The starting design is an antibody Fv, with heavy (HC) and light (LC) variable domains each numbered sequentially, directed at a polyketide cyclase from Streptomycetaceae.

Target: MQWKTRIGVAASPDALWKVVAEVERWPEFIATMRRVEPLDDRELGPGSLVLIAQPRMPVLRWRITEWTPGRSFTWQSTSAGVTTTATHAVAPADGGSALTLGVGQTGFLAPLVGLLTGRQTRRYVEIEAMSTKSRAEESA

Starting design: VH: EVQLLESGGGLVQPGGSLRLSCAASGFLVDIGLMNWVRQAPGKGLEWVSSILTLLGRTYYADSVKGRFTISRDNSKNTLYLQMNSLRAEDTAVYYCAGLLLLENYYVWGQGTTVTVSS VL: DIQMTQSPSSLSASVGDRVTITCRSSQRDDADVNWYQQKPGKAPKLLIFVTPARASGVPSRFRGSGSETDFTLTISGLQPEDSATYYCQQQGSPELTFGGGTKVEIK

Folding the sequences together gives this model.
């Protein structure tokens, strides 16, 4: 399963990145994020672990695999038989900036998880995108 | 509440057959990964067989391949293990375990004992 | 085939001690591991199902850690009821590969 969405944001790339990068604050404005907890006492970067709880989803531990300040980060979570990779990218665009969110799944259970949960996964990514946009535009 | 209950264990002679059952309640066997795991007396846990039920894929440990068959009956929400050509080394407690896909962990039954002895 | 190397195979410790059990996967970048406690004559009981999250009702003295190939279970403040055998279990394949077990005894 693979899904990607891009939306325009009426805020500077720097303002959008600040909202995206402060992952521990996501539960304040993303309704599908019950808990986002960094597991290390350090700034986020490659190898950082973050625990995320969402409604109707297993509690998942995410490992940051790529962290490019001001531009993007990627993290990966592996559950029983499924590896999920989520990408977050910020770019300049007409009217301010653009937010691109991507999700992909691999592993021996990925076809089953995709059939059973794919619609919910896409919906949660869309909610994340719109909530992040709204939060960034409030600050602009 | 999620529960698994194994049955069908007993004493059997080498070369004999048994069929184990695992009745599930609180979740559906037909949309998950269902497993048999055994433990010989005084030994560790040993995976025996799995079925990825929605996809119809079955998996077997080399030690049981060709002798054991995993299956299910979705109308009874029950997992089975048909054990043929039993050997003394198959003596163990047999556990049923099911992956709760949305919870990302396994639920276990209490086990049923199989003794293969002449 | 994925192999899970668990150590030590046994240990003896006093009430109140901190004990550490390690589990190493033969494959890099694997899924997390489950940790189980098993007492004689009982089914395995889930302790840790996503590091460091504990199963419902599991005391806070149990802590899972690690990632990729190296995982640990730590018991801080060992209690008499923690005398049991502990297993790690890898879940990146349809095979439920287990570590060899660690028997924890109270002095």
């Amino acid at each position: 399963m693979q899904w990607k969405t891009r939306i325009g944001v009426a805020a500077s790339p720097d303002a959008l990145w600040k909202v995206v990068a402060e992952v521990e604050r996501w539960p304040e404005f993303i309704a599908t994020m019950r808990r986002v907890e960094p597991l290390d006492d350090r700034e986020l970067g490659p190898g950082s672990l973050v625990l995320i709880a969402q409604p109707r989803m297993p509690v998942l531990r995410w490992r940051i695999t790529e962290w490019t300040p001001g531009r993007s980060f990627t993290w990966q979570s592996t559950s029983a038989g499924v590896t999920t990779t989520a990408t977050h990218a910020v770019a300049p665009a007409d009217g301010g900036s653009a937010l691109t969110l991507g999700v992909g799944q691999t592993g021996f259970l990925a076809p089953l998880v995709g059939l059973l949960t794919g619609r919910q996964t896409r919906r949660y990514v869309e909610i994340e995108a719109m909530s992040t946009k709204s939060r960034a535009e409030e600050s602009a | 509440e999620v529960q698994l209950l194994e049955s069908g264990g007993g004493l059997v002679q080498p070369g004999g057959s048994l069929r184990l059952s695992c009745a599930a309640s609180g979740f559906l066997v037909d949309i998950g990964l269902m497993n048999w795991v055994r433990q010989a007396p005084g030994k560790g846990l040993e995976w025996v067989s799995s079925i990825l039920t929605l996809l119809g894929r079955t998996y077997y440990a080399d030690s049981v391949k060709g002798r054991f068959t995993i299956s299910r009956d979705n109308s009874k929400n029950t997992l089975y293990l048909q054990m043929n050509s039993l050997r003394a080394e198959d003596t163990a407690v047999y556990y049923c375990a099911g992956l709760l896909l949305l919870e990302n962990y396994y639920v276990w039954g209490q086990g049923t004992t199989v003794t293969v002895s002449s | 085939d994925i192999q899970m190397t668990q150590s030590p195979s046994s240990l003896s410790a006093s009430v109140g001690d901190r004990v550490t059990i390690t589990c190493r996967s033969s494959q890099r970048d694997d899924a997390d591991v489950n940790w189980y406690q098993q007492k004689p004559g009982k089914a395995p009981k889930l302790l840790i199902f996503v590091t460091p999250a504990r199963a419902s009702g599991v005391p806070s003295r149990f802590r899972g850690s690690g990632s990729e190939t190296d995982f640990t279970l730590t018991i801080s403040g060992l209690q008499p009821e923690d005398s049991a055998t502990y297993y790690c279990q890898q879940q990146g394949s349809p095979e439920l590969t287990f570590g060899g077990g660690t028997k924890v005894e109270i002095k």

HC leucines 33, 52, 54 and 101, with LC Pro94, cover a hydrophobic target patch comprising Phe108, Leu109, Leu112 and Val113. HC Leu99, HC Asn104 and LC Gln91 meet the target loop around Ala80. LC Val50 and Pro52 lie on neighboring strands, where LC Asp32 forms a salt bridge with target Arg61. All structures are modeled, so every binding effect is a prediction rather than a measurement. Each mutant is built on and compared with the reference, the best design so far.

## Mutant 1

HC Leu101Trp and LC Gln91Thr/Pro94Leu replace residues resting on target Leu112 and Val113, Ala80, and Phe108, respectively. Predicted binding worsens. No reliable pose emerges, so contacts cannot identify the cause.

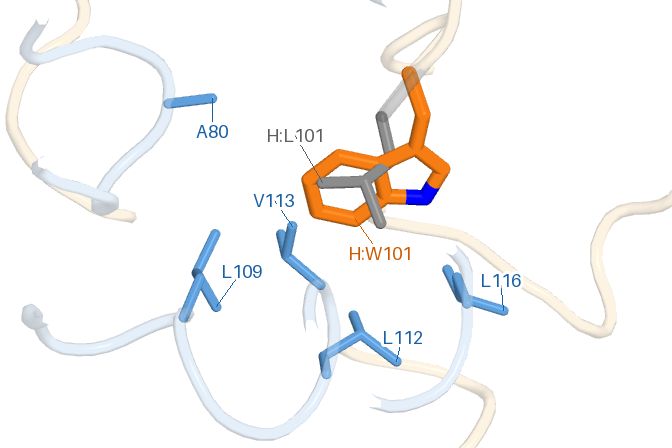
HC Leu101Trp near target Leu112 and Val113, with the old side chain gray, the new one orange and target residues blue. These views use one predicted model apiece and draw its polar contacts as dashes; the text counts only contacts that most of the models share.

## Mutant 2

LC Ala31Tyr/Pro94Leu alters an alanine grazing target Thr78 and Ser79 and the proline on target Phe108. Modeled binding is reduced. Placement is again uncertain, and the shared LC Leu94 is a suspect.

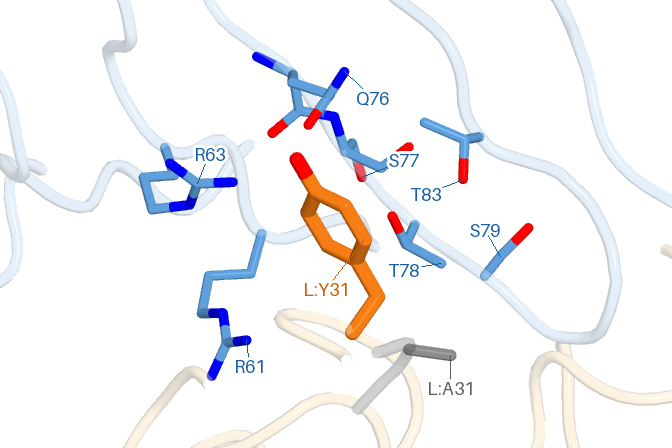
LC Ala31Tyr overlaid on the reference pose, near target Thr78 and Ser79.

## Mutant 3

HC Leu52Val shortens a side chain on target Leu109, and LC Ser93Asp changes one skimming target Phe108. Predicted affinity far exceeds that of the reference, and this mutant replaces it.

HC Val52 contacts target Phe108, Leu109 and Leu112, while LC Asp93 packs against Phe108. HC Asn104 gains a hydrogen bond to target Ser79, although LC Gln91 loses its backbone bond to target Gly81. The compact valine may let the hydrophobic patch seat closer, but neither mutation is tested alone.

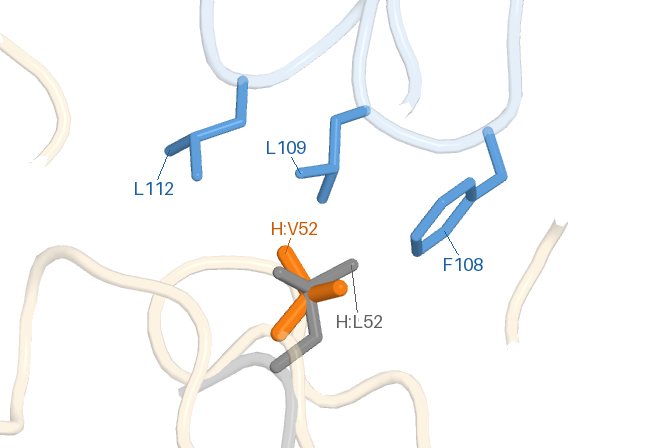
HC Leu52Val with target Phe108, Leu109 and Leu112.

## Mutant 4

HC Leu33Trp and LC Asp30Glu/Pro94Leu change the leucine on target Phe108 and Leu109, the aspartate paired with target Arg63, and the proline on Phe108. The complex is predicted to be much less stable. It has no dependable pose; larger residues may crowd Phe108.

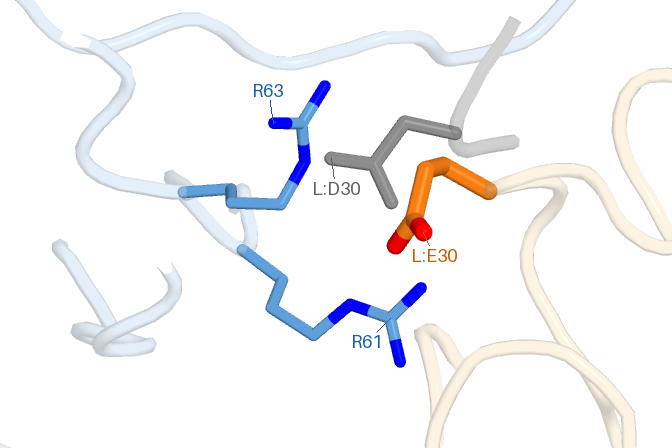
LC Asp30Glu with target Arg61 and Arg63.

## Mutant 5

HC Leu102Trp enlarges a residue lightly touching target Arg56 to Pro58. LC Asp29Ile/Asp30Glu replaces aspartates bonded to target Thr78 (through the backbone) and Arg63, respectively. Computed binding worsens.

The tryptophan packs on target Met57, Pro58 and Thr117, but the pose shifts. The Thr78 bond and Arg63 salt bridge disappear, as does the bridge from LC Asp32 to target Arg61. Added hydrophobic contact apparently cannot offset these losses.

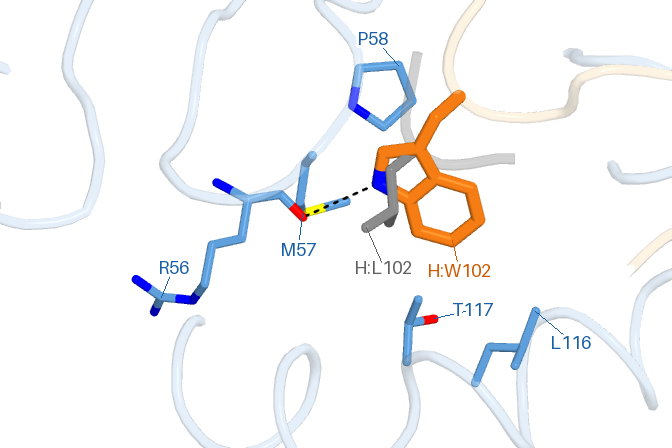
HC Leu102Trp with target Met57, Pro58 and Thr117.

## Mutant 6

HC Asn104Lys alters a residue touching target Pro58 and hydrogen-bonded to Ser79, while LC Asp93Val alters one on target Phe108. Predicted binding is sharply reduced.

The lysine keeps both interactions and reaches target Leu60 and Ala80, whereas the valine largely leaves Phe108. Burying a positive charge among nonpolar residues may be costly.

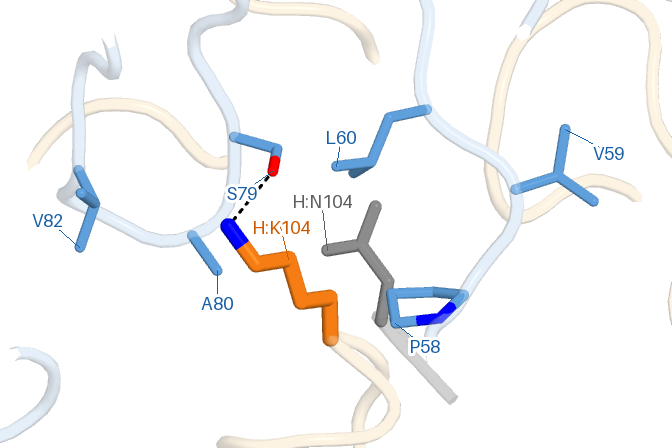
HC Asn104Lys with target Pro58, Leu60, Ser79 and Ala80.

## Mutant 7

LC Val50Ile/Gly92Tyr/Pro94Leu enlarges the valine on target Leu51, Val59 and Arg61 and two residues beside target Phe108. Expected affinity falls far below that of the reference. As with every mutant carrying LC Leu94, the model finds no convincing pose, though that mutation never occurs alone.

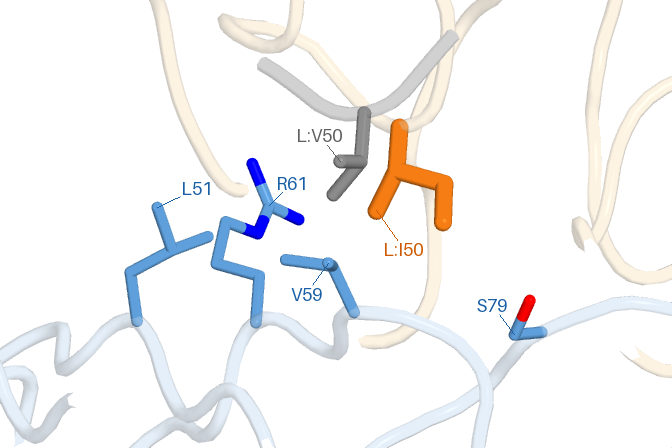
LC Val50Ile overlaid on the reference pose, near target Leu51, Val59 and Arg61.

## Mutant 8

HC Tyr59Lys/Leu101Asn replaces a ring on target Phe108 and a leucine brushing target Pro58, Val113 and Leu116. The modeled complex is much less stable. Its pose is unresolved, but polar residues plausibly suit this nonpolar surface poorly.

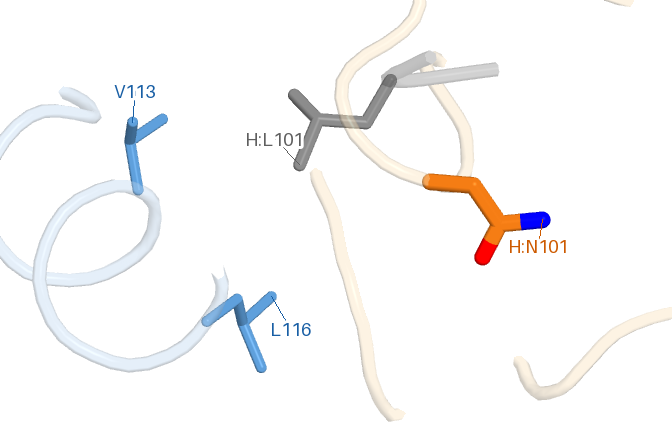
HC Leu101Asn with target Val113 and Leu116.

## Mutant 9

HC Gly32Asn changes a glycine just reaching target Leu112, and LC Asp29Asn/Asp30Asn neutralizes the aspartates at target Thr78 and Arg63. Predicted binding worsens.

HC Asn32 and LC Asn29 make no lasting contact. LC Asn30 takes over the backbone bond to Thr78 but cannot form the Arg63 salt bridge, a likely source of the loss.

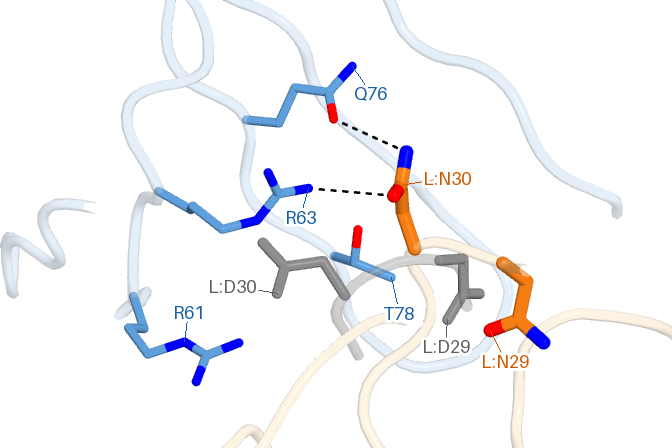
LC Asp29Asn/Asp30Asn with target Arg61, Arg63 and Thr78.

## Mutant 10

HC Asn104Ser and LC Asp30Ser/Phe49Ser affect residues at target Pro58 and Ser79, Arg63, and the edge of Val59, respectively. Computed binding is reduced.

HC Ser104 preserves the asparagine's contacts, while LC Ser49 touches nothing steadily. LC Ser30 gives up the salt bridge, again suggesting that this position needs charge.

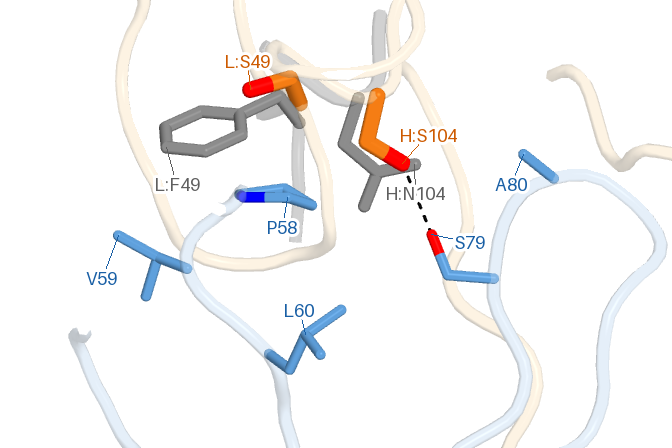
HC Asn104Ser and LC Phe49Ser with target Pro58, Val59 and Ser79.

## Mutant 11

LC Pro52Val/Gly92His/Pro94Ser changes a proline on target Leu39, a glycine close to target Phe108 and the proline against that ring. Predicted affinity greatly exceeds that of the reference, and all three mutations carry forward.

LC Val52 spans target Leu39 and Leu51, LC Ser94 stays on Phe108, and LC His92 has no stable contact. LC Thr51 now packs against and hydrogen-bonds to target Arg61, while LC Gly66 loses its bond there. Removing the prolines may let both loops settle, although individual contributions are unresolved.

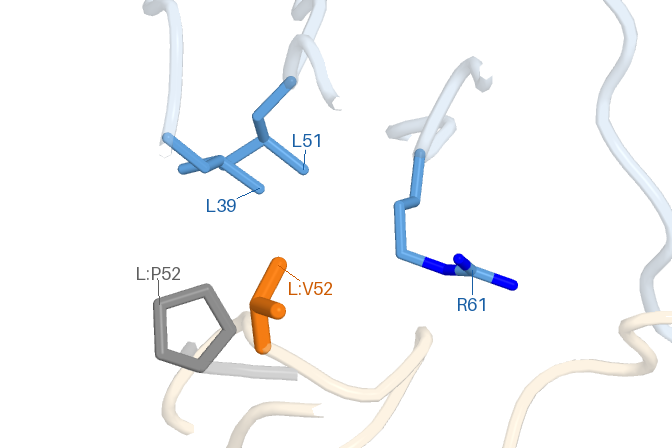
LC Pro52Val with target Leu39, Leu51 and Arg61.

## Mutant 12

HC Leu33Ala/Tyr59Phe trims residues on target Leu109 and Phe108, and LC Thr51Asn replaces the threonine bonded to target Arg61. The complex is predicted to be far less stable.

Both HC positions lose contact, and LC Asn51 packs on Arg61 without the hydrogen bond. Weakening both the hydrophobic and polar sites probably accounts for the drop.

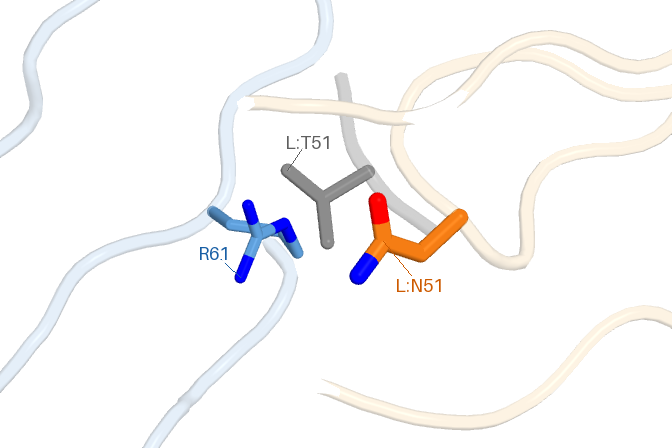
LC Thr51Asn with target Arg61.

## Mutant 13

LC Asp29Asn/Asp30Gly/Ser94Pro changes an aspartate grazing target Thr78, another now bridging target Arg61 and Arg63, and the serine on target Phe108. Modeled binding worsens greatly.

LC Asn29 and Pro94 keep their predecessors' contacts, but the glycine forfeits the salt bridges, and LC Thr51 loses its bond to Arg61. Disruption around the arginines is the likeliest cause.

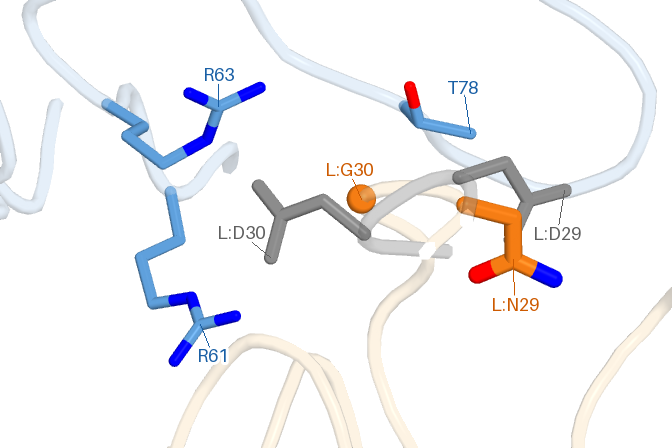
LC Asp29Asn/Asp30Gly with target Arg61, Arg63 and Thr78.

## Mutant 14

HC Arg57Lys and LC Asp29Asn/Ala53Leu alter the aspartate near target Thr78 and two residues without steady contacts. Predicted binding is improved, making this the reference.

LC Leu53 reaches target Leu51 and Val59, plausibly extending the hydrophobic contact beside LC Val52. LC Asn29 makes a backbone hydrogen bond to Thr78, and HC Lys57 remains uninvolved. Unlike the earlier mutants with LC Asn29, this one retains LC Asp30.

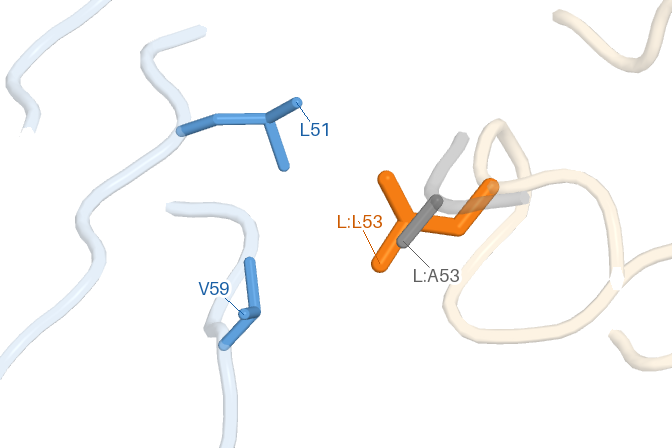
LC Ala53Leu with target Leu51 and Val59.

## Mutant 15

HC Leu102Arg changes the leucine skirting target Arg56 to Pro58, and LC Asp30Glu lengthens the aspartate bridging target Arg61 and Arg63. Expected affinity trails that of the reference.

HC Arg102 lies against target Arg56, and the glutamate bridges only Arg63. LC Arg28 approaches that same arginine, and LC Asn29 loses its bond to target Thr78. The longer acid may displace the loop, with like charges adding a penalty.

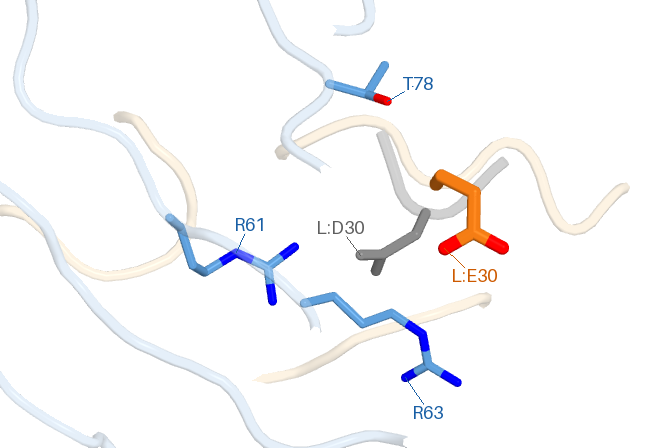
LC Asp30Glu with target Arg61, Arg63 and Thr78.

## What the predictions favor

Mutant 14 is the best design overall, with a confidently modeled interface and predicted binding far above that of the start. It carries HC Leu52Val/Arg57Lys and LC Asp29Asn/Pro52Val/Ala53Leu/Gly92His/Ser93Asp/Pro94Ser.

Final design: VH: EVQLLESGGGLVQPGGSLRLSCAASGFLVDIGLMNWVRQAPGKGLEWVSSIVTLLGKTYYADSVKGRFTISRDNSKNTLYLQMNSLRAEDTAVYYCAGLLLLENYYVWGQGTTVTVSS VL: DIQMTQSPSSLSASVGDRVTITCRSSQRNDADVNWYQQKPGKAPKLLIFVTVLRASGVPSRFRGSGSETDFTLTISGLQPEDSATYYCQQQHDSELTFGGGTKVEIK

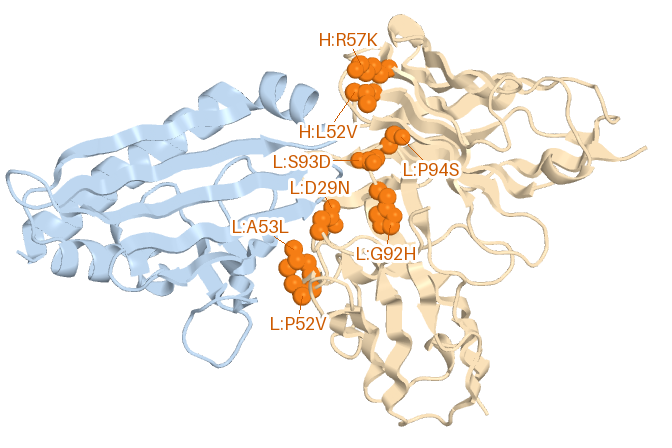
The final complex, with the target pale blue, the binder pale orange and side chains that differ from the start as orange spheres.

At target Phe108, Leu109 and Leu112, the predictions favor moderately sized aliphatic residues at HC 33, 52 and 54, flanked by HC Tyr59 and a small LC Ser94. Target Leu39, Leu51 and Val59 suit a second hydrophobic group, LC Val52 and Leu53.

Target Arg61 and Arg63 call for short acids at LC 30 and 32, supported by a hydrogen bond from LC Thr51. Every mutant replacing LC Asp30, even with glutamate, is predicted to bind less well. Target Thr78 and Ser79 take hydrogen bonds from LC Asn29, LC Asp32 and HC Asn104.

The models argue against leucine at LC 94, tryptophan or alanine at HC 33, and new positive charge at HC 59, 102 or 104. Because mutations always come in combination, these preferences remain inferences.